# Minibinder mutations against a DUF2059 domain-containing protein

Target, from Candidatus Magasanikbacteria: MLQQPRQFSFLESTIYAMMDEAGLSAMSEETMNQFLPQFVAEAERRIGLAYTALLDEKGAEAFAALFEGDDISPADIQAFLEAHVPKYQTIAQNTLNDFAKEFKTAVAEIE

Starting binder: GYEDMTEEEVREKVRALQRELKDLIISDENNAEEIEEVYDELREVVRANKDKISEADLEISLFLFIFAIAKVYLLQQ

Backbone model:
Amino acid sequence: MLQQPRQFSFLESTIYAMMDEAGLSAMSEETMNQFLPQFVAEAERRIGLAYTALLDEKGAEAFAALFEGDDISPADIQAFLEAHVPKYQTIAQNTLNDFAKEFKTAVAEIE
Amino acid sequence: GYEDMTEEEVREKVRALQRELKDLIISDENNAEEIEEVYDELREVVRANKDKISEADLEISLFLFIFAIAKVYLLQQ
Repeated sequence: MLQQPRQFSFLESTIYAMMDEAGLSAMSEETMNQFLPQFVAEAERRIGLAYTALLDEKGAEAFAALFEGDDISPADIQAFLEAHVPKYQTIAQNTLNDFAKEFKTAVAEIE
Repeated sequence: GYEDMTEEEVREKVRALQRELKDLIISDENNAEEIEEVYDELREVVRANKDKISEADLEISLFLFIFAIAKVYLLQQ
């Protein structure tokens, strides 16, 4: 339960850990700063595509309706995902795991 | 630049960009370039001011990033 309100804020640290496990943390700070945002954006893209693929017509309507209020809260986001993207936390984790496997394979092939 | 902003000014800027980004995401228009511009600006404000942004505003921003970048990708297919 401690991770639900912060499901997305772990993304940057997760990608950093992925880069570290692949051996890239030995690189300069400049190089890490250059690549980290790009890999975070790719992870975001993969998660977003996975979520979007699971939204049916009712989910798409609820997504649009979510934004018709004054302000969005983390509770509103959680309720939306629980209702329209079942197992959204697992989907995000599986997406990140798959990305990490591809990343490690790609780094190993460069040698 | 962003280095002169108070905590209140950062919060107001973040929330304004969040509203702009959500409007672009829900629009029916082919607006990938506009989404990218607002996405990049919000991402930079968040990166540069991470110590001044509440956990709630961070989570809302990240939620919007996920759907913004997915919409841009789908529009460019």

The site was largely helical. The binder's third helix lay across hydrophobic target residues including L49, Y51, F63, F67 and I77, and reached the loop at F8 and S9. Its first helix also met target F63 and F67, while its second faced target E12 and E44. All structures and binding outcomes here were computed predictions, not measurements.

## Trial 1: R to K at 43, F to Q at 63

Introducing R to K at position 43 and F to Q at position 63 gave a steep decline in predicted binding. Binder R43 had formed a salt bridge with target E44, and binder F63 had nestled among target F8, F63, L66, F67, I77 and F80. The variant could not be placed reliably. Polar glutamine probably suited that pocket poorly, though neither mutation was isolated.

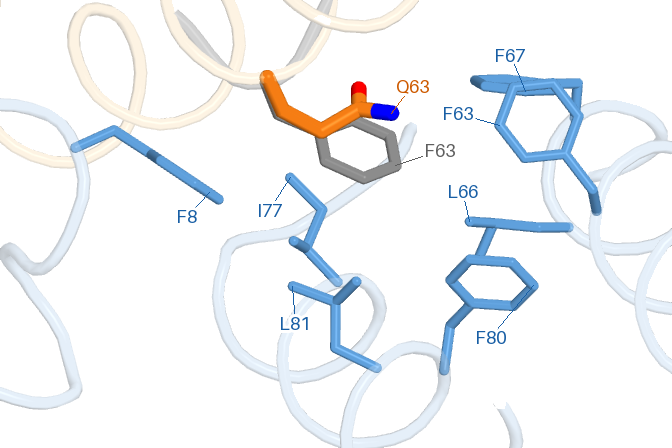
F to Q at position 63, overlaid on the earlier pose, with the old side chain gray, the new orange, and target residues including F63, F67 and I77 blue. Each close-up shows one of several predicted models, with close polar atoms joined by dashes; the discussion ignores those that don't recur across predictions.

## Trial 2: R to A at 43

With R to A at position 43, the modelled hold stayed about the same. Alanine gave up the salt bridge from helix 2 to target E44, suggesting that this pairing was dispensable in the starting design.

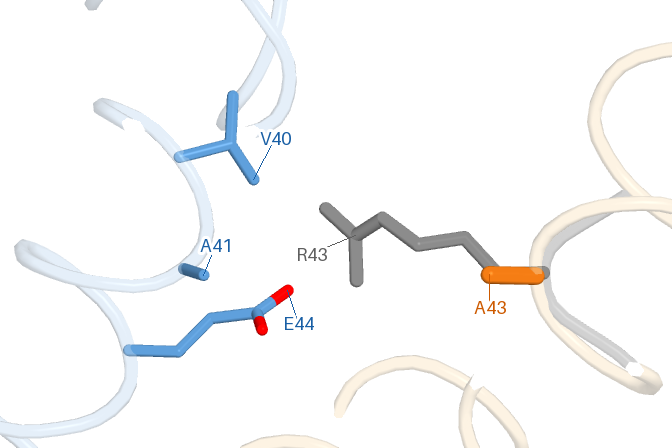
R to A at position 43, with target V40, A41 and E44.

## Trial 3: K to R at 22

When K to R at position 22 was made, the binder was predicted to bind about equally well. Arginine, on helix 1, still leaned against target F67 but lacked lysine's hydrogen bond to its backbone.

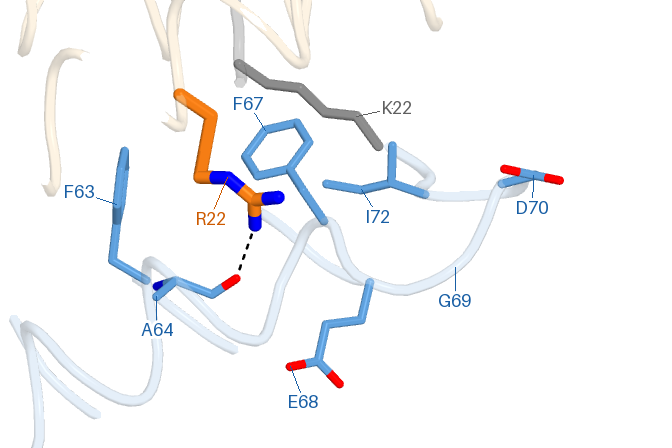
K to R at position 22, with target A64, F67 and E68.

## Trial 4: A to I at 70

Introducing A to I at position 70 brought a large drop in computed binding. Alanine, on helix 3, had fitted against target G48 and L49, whereas the variant had no dependable placement. A branched side chain probably needed more room than this close approach allowed.

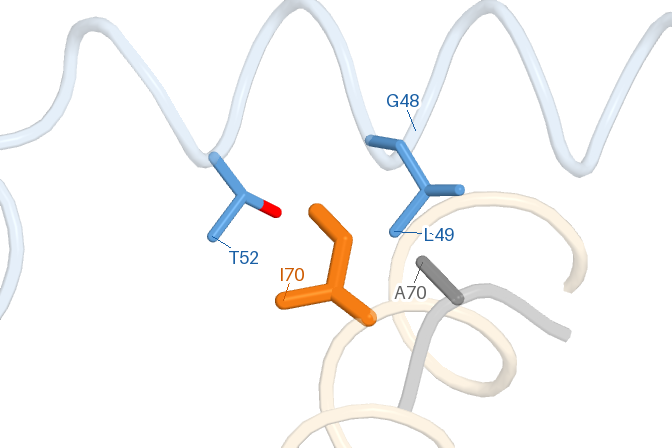
A to I at position 70, with target G48, L49 and T52.

## Trial 5: F to V at 63

With F to V at position 63, the predicted hold loosened greatly. Of the target pocket that had surrounded phenylalanine, valine reached only I77. Although hydrophobic, it was probably too small for the space.

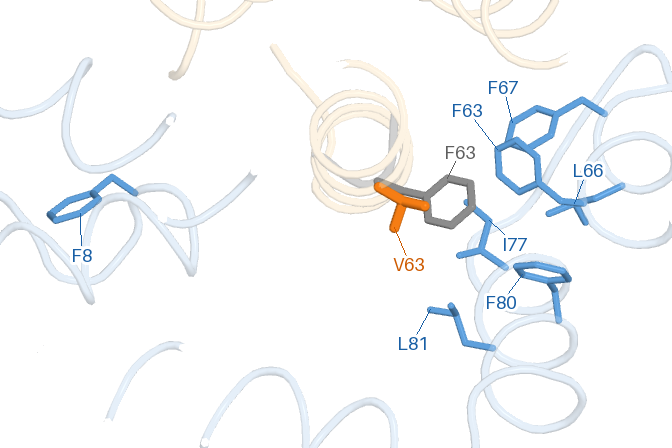
F to V at position 63, with target F63, F67, I77 and F80.

## Trial 6: F to V at 63, I to F at 66

Given F to V at position 63 and I to F at position 66, the binder was expected to bind far worse. Valine only grazed target F63, I77 and L81. Binder F66 kept isoleucine's contacts with target E44 and I47, lost F8, and added G48 and Y51. Extra bulk there apparently could not compensate for the underfilled pocket.

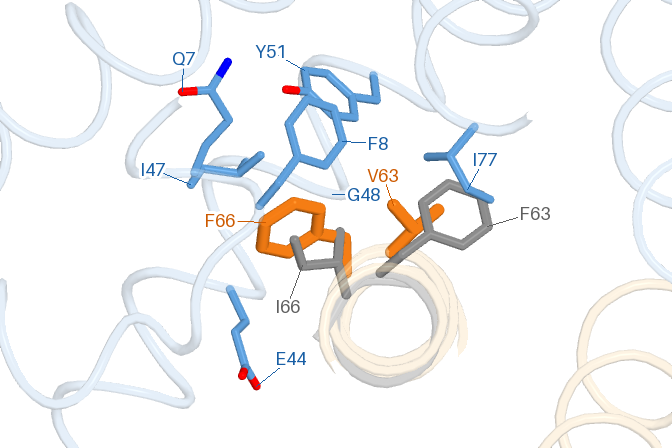
I to F at position 66 and F to V at position 63, with target E44, I47, Y51 and I77.

## Trial 7: I to L at 53

Introducing I to L at position 53 produced no real shift in predicted binding. Neither residue at this binder loop position engaged the target consistently, which probably explained the tolerance.

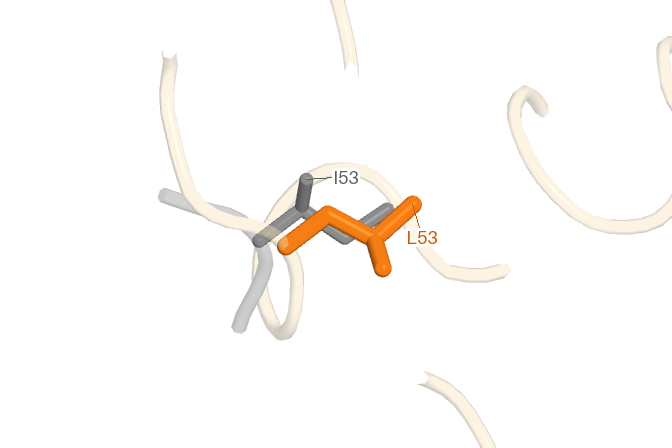
I to L at position 53, with no target residue near enough to draw.

## Trial 8: F to L at 67

With F to L at position 67, the modelled hold weakened sharply. The binder's ring had spanned target Y51, L55 and F63, but leucine retained only F63. This patch seemed to need a broader hydrophobic side chain.

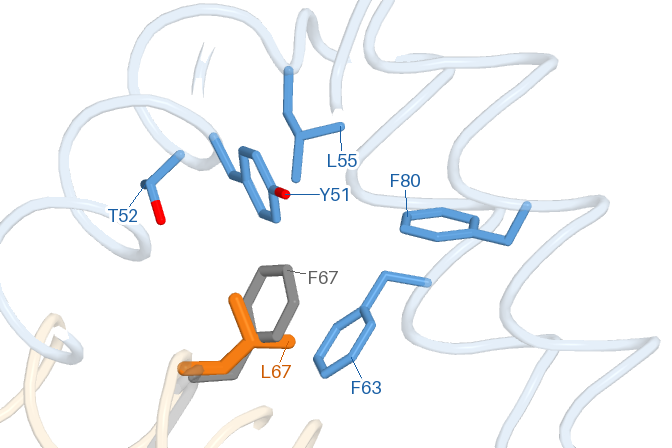
F to L at position 67, with target Y51, L55 and F63.

## Trial 9: I to Q at 26, F to H at 63

Once I to Q at position 26 and F to H at position 63 were made, the binder was predicted to bind much worse. Binder I26 had covered target F63, A64 and F67, beside the pocket that binder F63 filled. No trustworthy arrangement emerged for the variant. Both mutations added polarity at a hydrophobic surface, so either could have contributed.

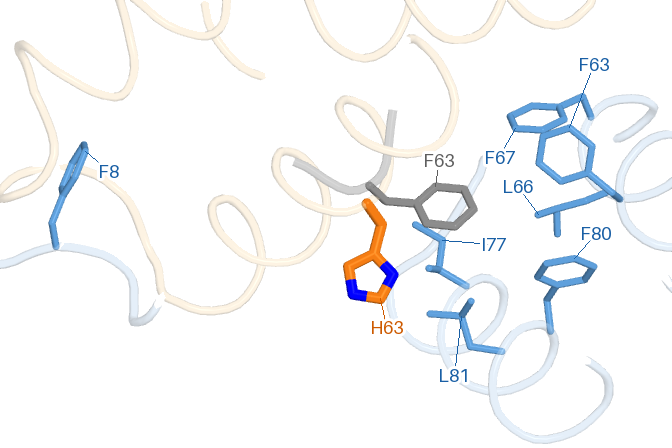
F to H at position 63, with target F63, L66, F67 and F80.

## Trial 10: E to K at 59

Introducing E to K at position 59 gave a decline in computed binding. Glutamate had hydrogen bonded to target S9 and the backbone of F8 and S9. Lysine merely rested against target S9 and P74, and salt bridges to target R6 and E12 disappeared elsewhere. The charge reversal may have unsettled contact with this loop. The starting design remained the running best.

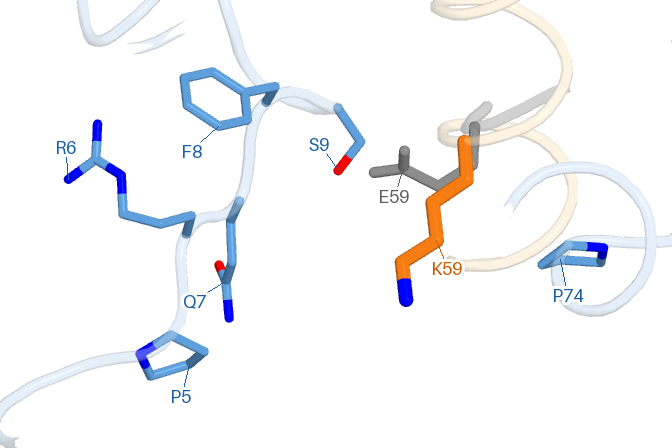
E to K at position 59, with target R6, F8, S9 and P74.

## Trial 11: L to Q at 62

With L to Q at position 62, the predicted hold tightened, and this variant became the running best. Leucine had touched target F8 and S9. Glutamine instead met L11 and hydrogen bonded to E44, while binder F65 also settled against target E44. An amide donating to that carboxylate plausibly outweighed the loss of binder E55's salt bridge to target R6.

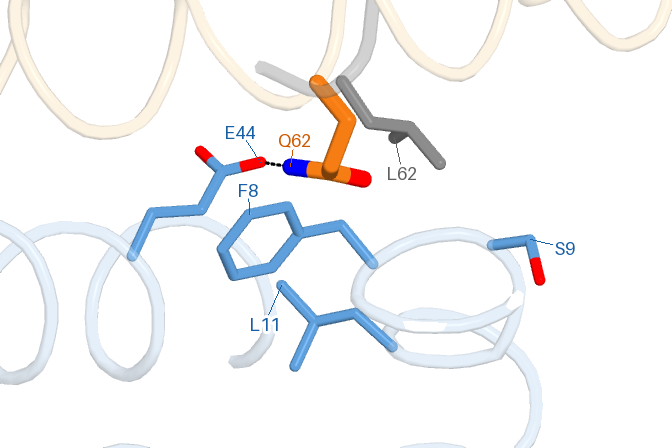
L to Q at position 62, with target F8, S9, L11 and E44.

## Trial 12: I to F at 66, Y to L at 73

When I to F at position 66 and Y to L at position 73 were added, the binder was expected to bind far worse than the running best. Binder F66 extended beyond target E44 and I47 to F8, G48 and Y51, while binder L73 kept tyrosine's contacts with target R45 and L49. Crowding by the new ring or loss of tyrosine's broad surface may have been responsible, but the contacts did not settle it.

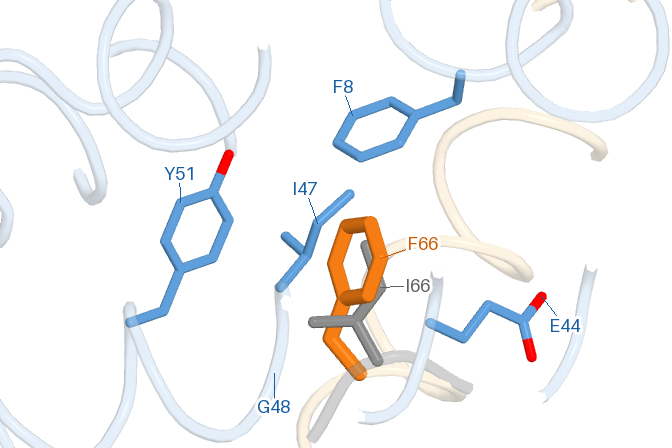
I to F at position 66, with target F8, E44, I47, G48 and Y51.

## Trial 13: I to L at 69

Introducing I to L at position 69 improved predicted binding, and it joined Q62 in the running best. Both isomers lay against target A41, E44 and R45, so the contacts left the gain unexplained. Leucine's greater preference for helices may have helped.

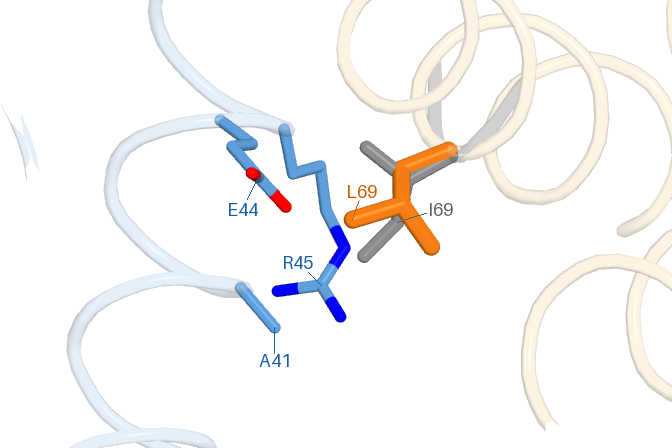
I to L at position 69, with target A41, E44 and R45.

## Trial 14: K to R at 22, R to K at 43

With K to R at position 22 and R to K at position 43, the modelled hold tightened, and both were carried forward. Position 22 kept its packing and backbone hydrogen bond with target F67, and position 43 its salt bridge with target E44. These unchanged contacts offered no explanation. R22 alone had been neutral, but in the starting design, so neither mutation could take sole credit.

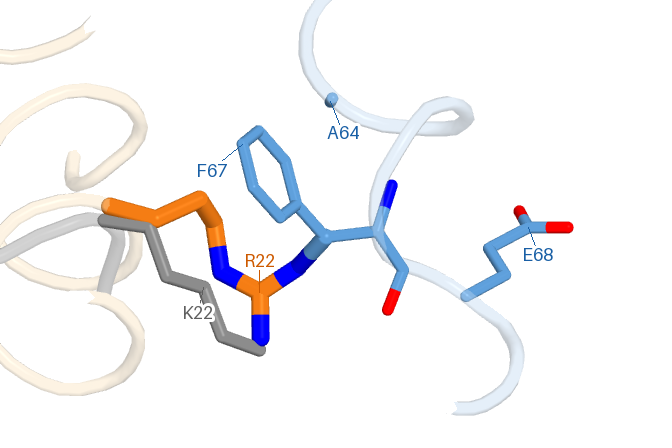
K to R at position 22, with target A64, F67 and E68.

## Trial 15: E to D at 33, F to I at 63

Given E to D at position 33 and F to I at position 63, the binder was predicted to bind about equally well, and neither was kept. Position 33 had no lasting target contact either way. Binder I63 retained target I77 and L81 but lost F63, L66, F67 and F80. Being larger than valine, isoleucine may have filled enough of the pocket, although the other mutations now present could have cushioned the change.

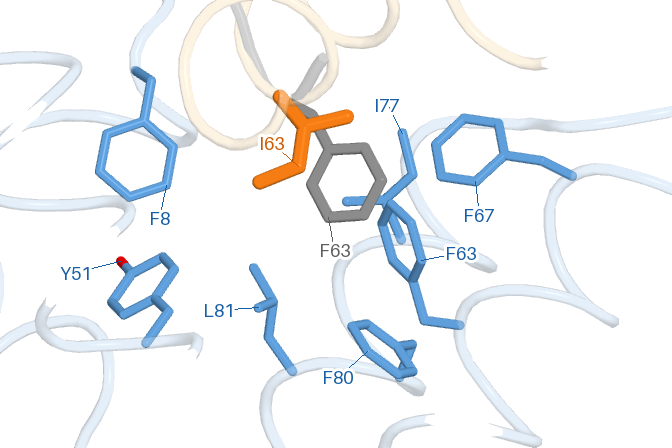
F to I at position 63, with target F63, F67, I77 and L81.

## Trial 16: I to L at 53

Introducing I to L at position 53 into the updated running best left computed binding essentially unchanged, and it was not retained. The loop residue again made no persistent target contact. A salt bridge appeared between binder R47 and target E12, without evident benefit.

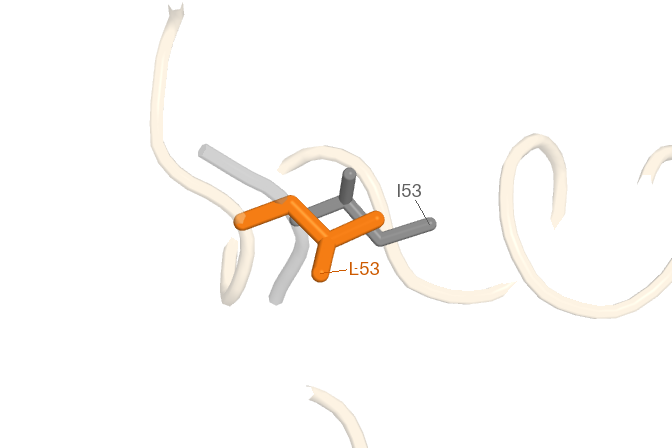
I to L at position 53, with no target residue within drawing range.

## Trial 17: R to E at 11, K to V at 50

With R to E at position 11 and K to V at position 50, the predicted hold stayed roughly level, and the running best stood. Position 11 had no stable target partner before or after. Binder K50 had engaged target Q7, F8 and E12, whereas valine only brushed R6, and binder R15 lost its salt bridge to target D71. These contacts apparently contributed little overall.

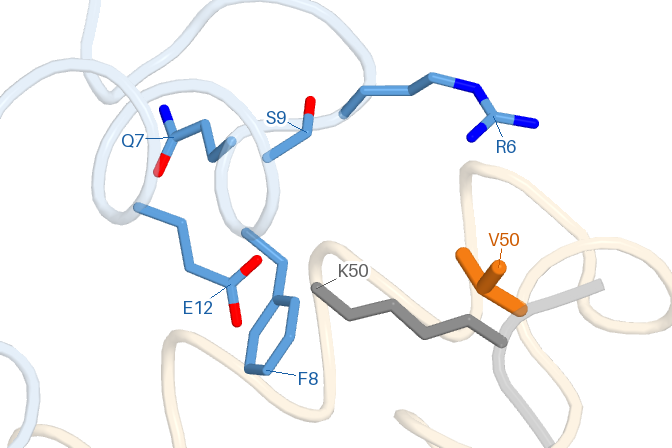
K to V at position 50, with target R6, Q7, F8 and E12.

## The design with R22, K43, Q62 and L69

The overall best came from trial 14: GYEDMTEEEVREKVRALQRELRDLIISDENNAEEIEEVYDELKEVVRANKDKISEADLEISQFLFIFALAKVYLLQQ

It was predicted to bind far better than the start, with a confidently modelled interface.

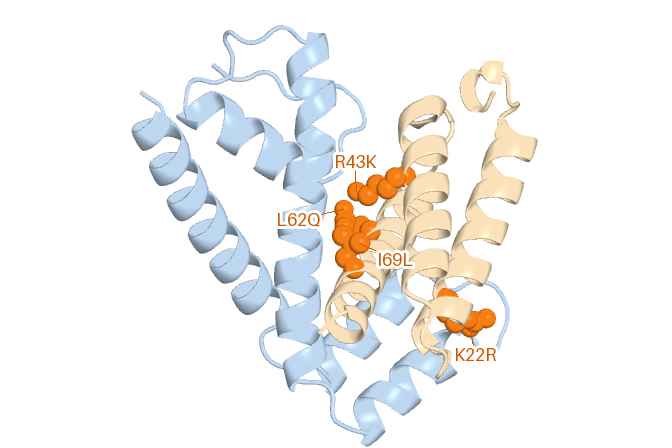
The final complex, with the target pale blue, the binder pale orange, and side chains differing from the start as orange spheres.

## What the predictions favored

The predictions favored a hydrophobic face on binder helix 3, sized to the target's surface. That meant phenylalanine at 67, a small alanine at 70, leucine at 69, and a substantial nonpolar residue at 63, where isoleucine matched phenylalanine in one later design. Beside this face, they favored glutamine at 62 as a partner for target E44, and binder R22 and K43 as a pair.

The changes to avoid were valine at 63, leucine at 67, isoleucine at 70 and lysine at 59. Polar residues at 26 or 63, phenylalanine at 66 and leucine at 73 also looked unfavorable, though each was tested only alongside another mutation.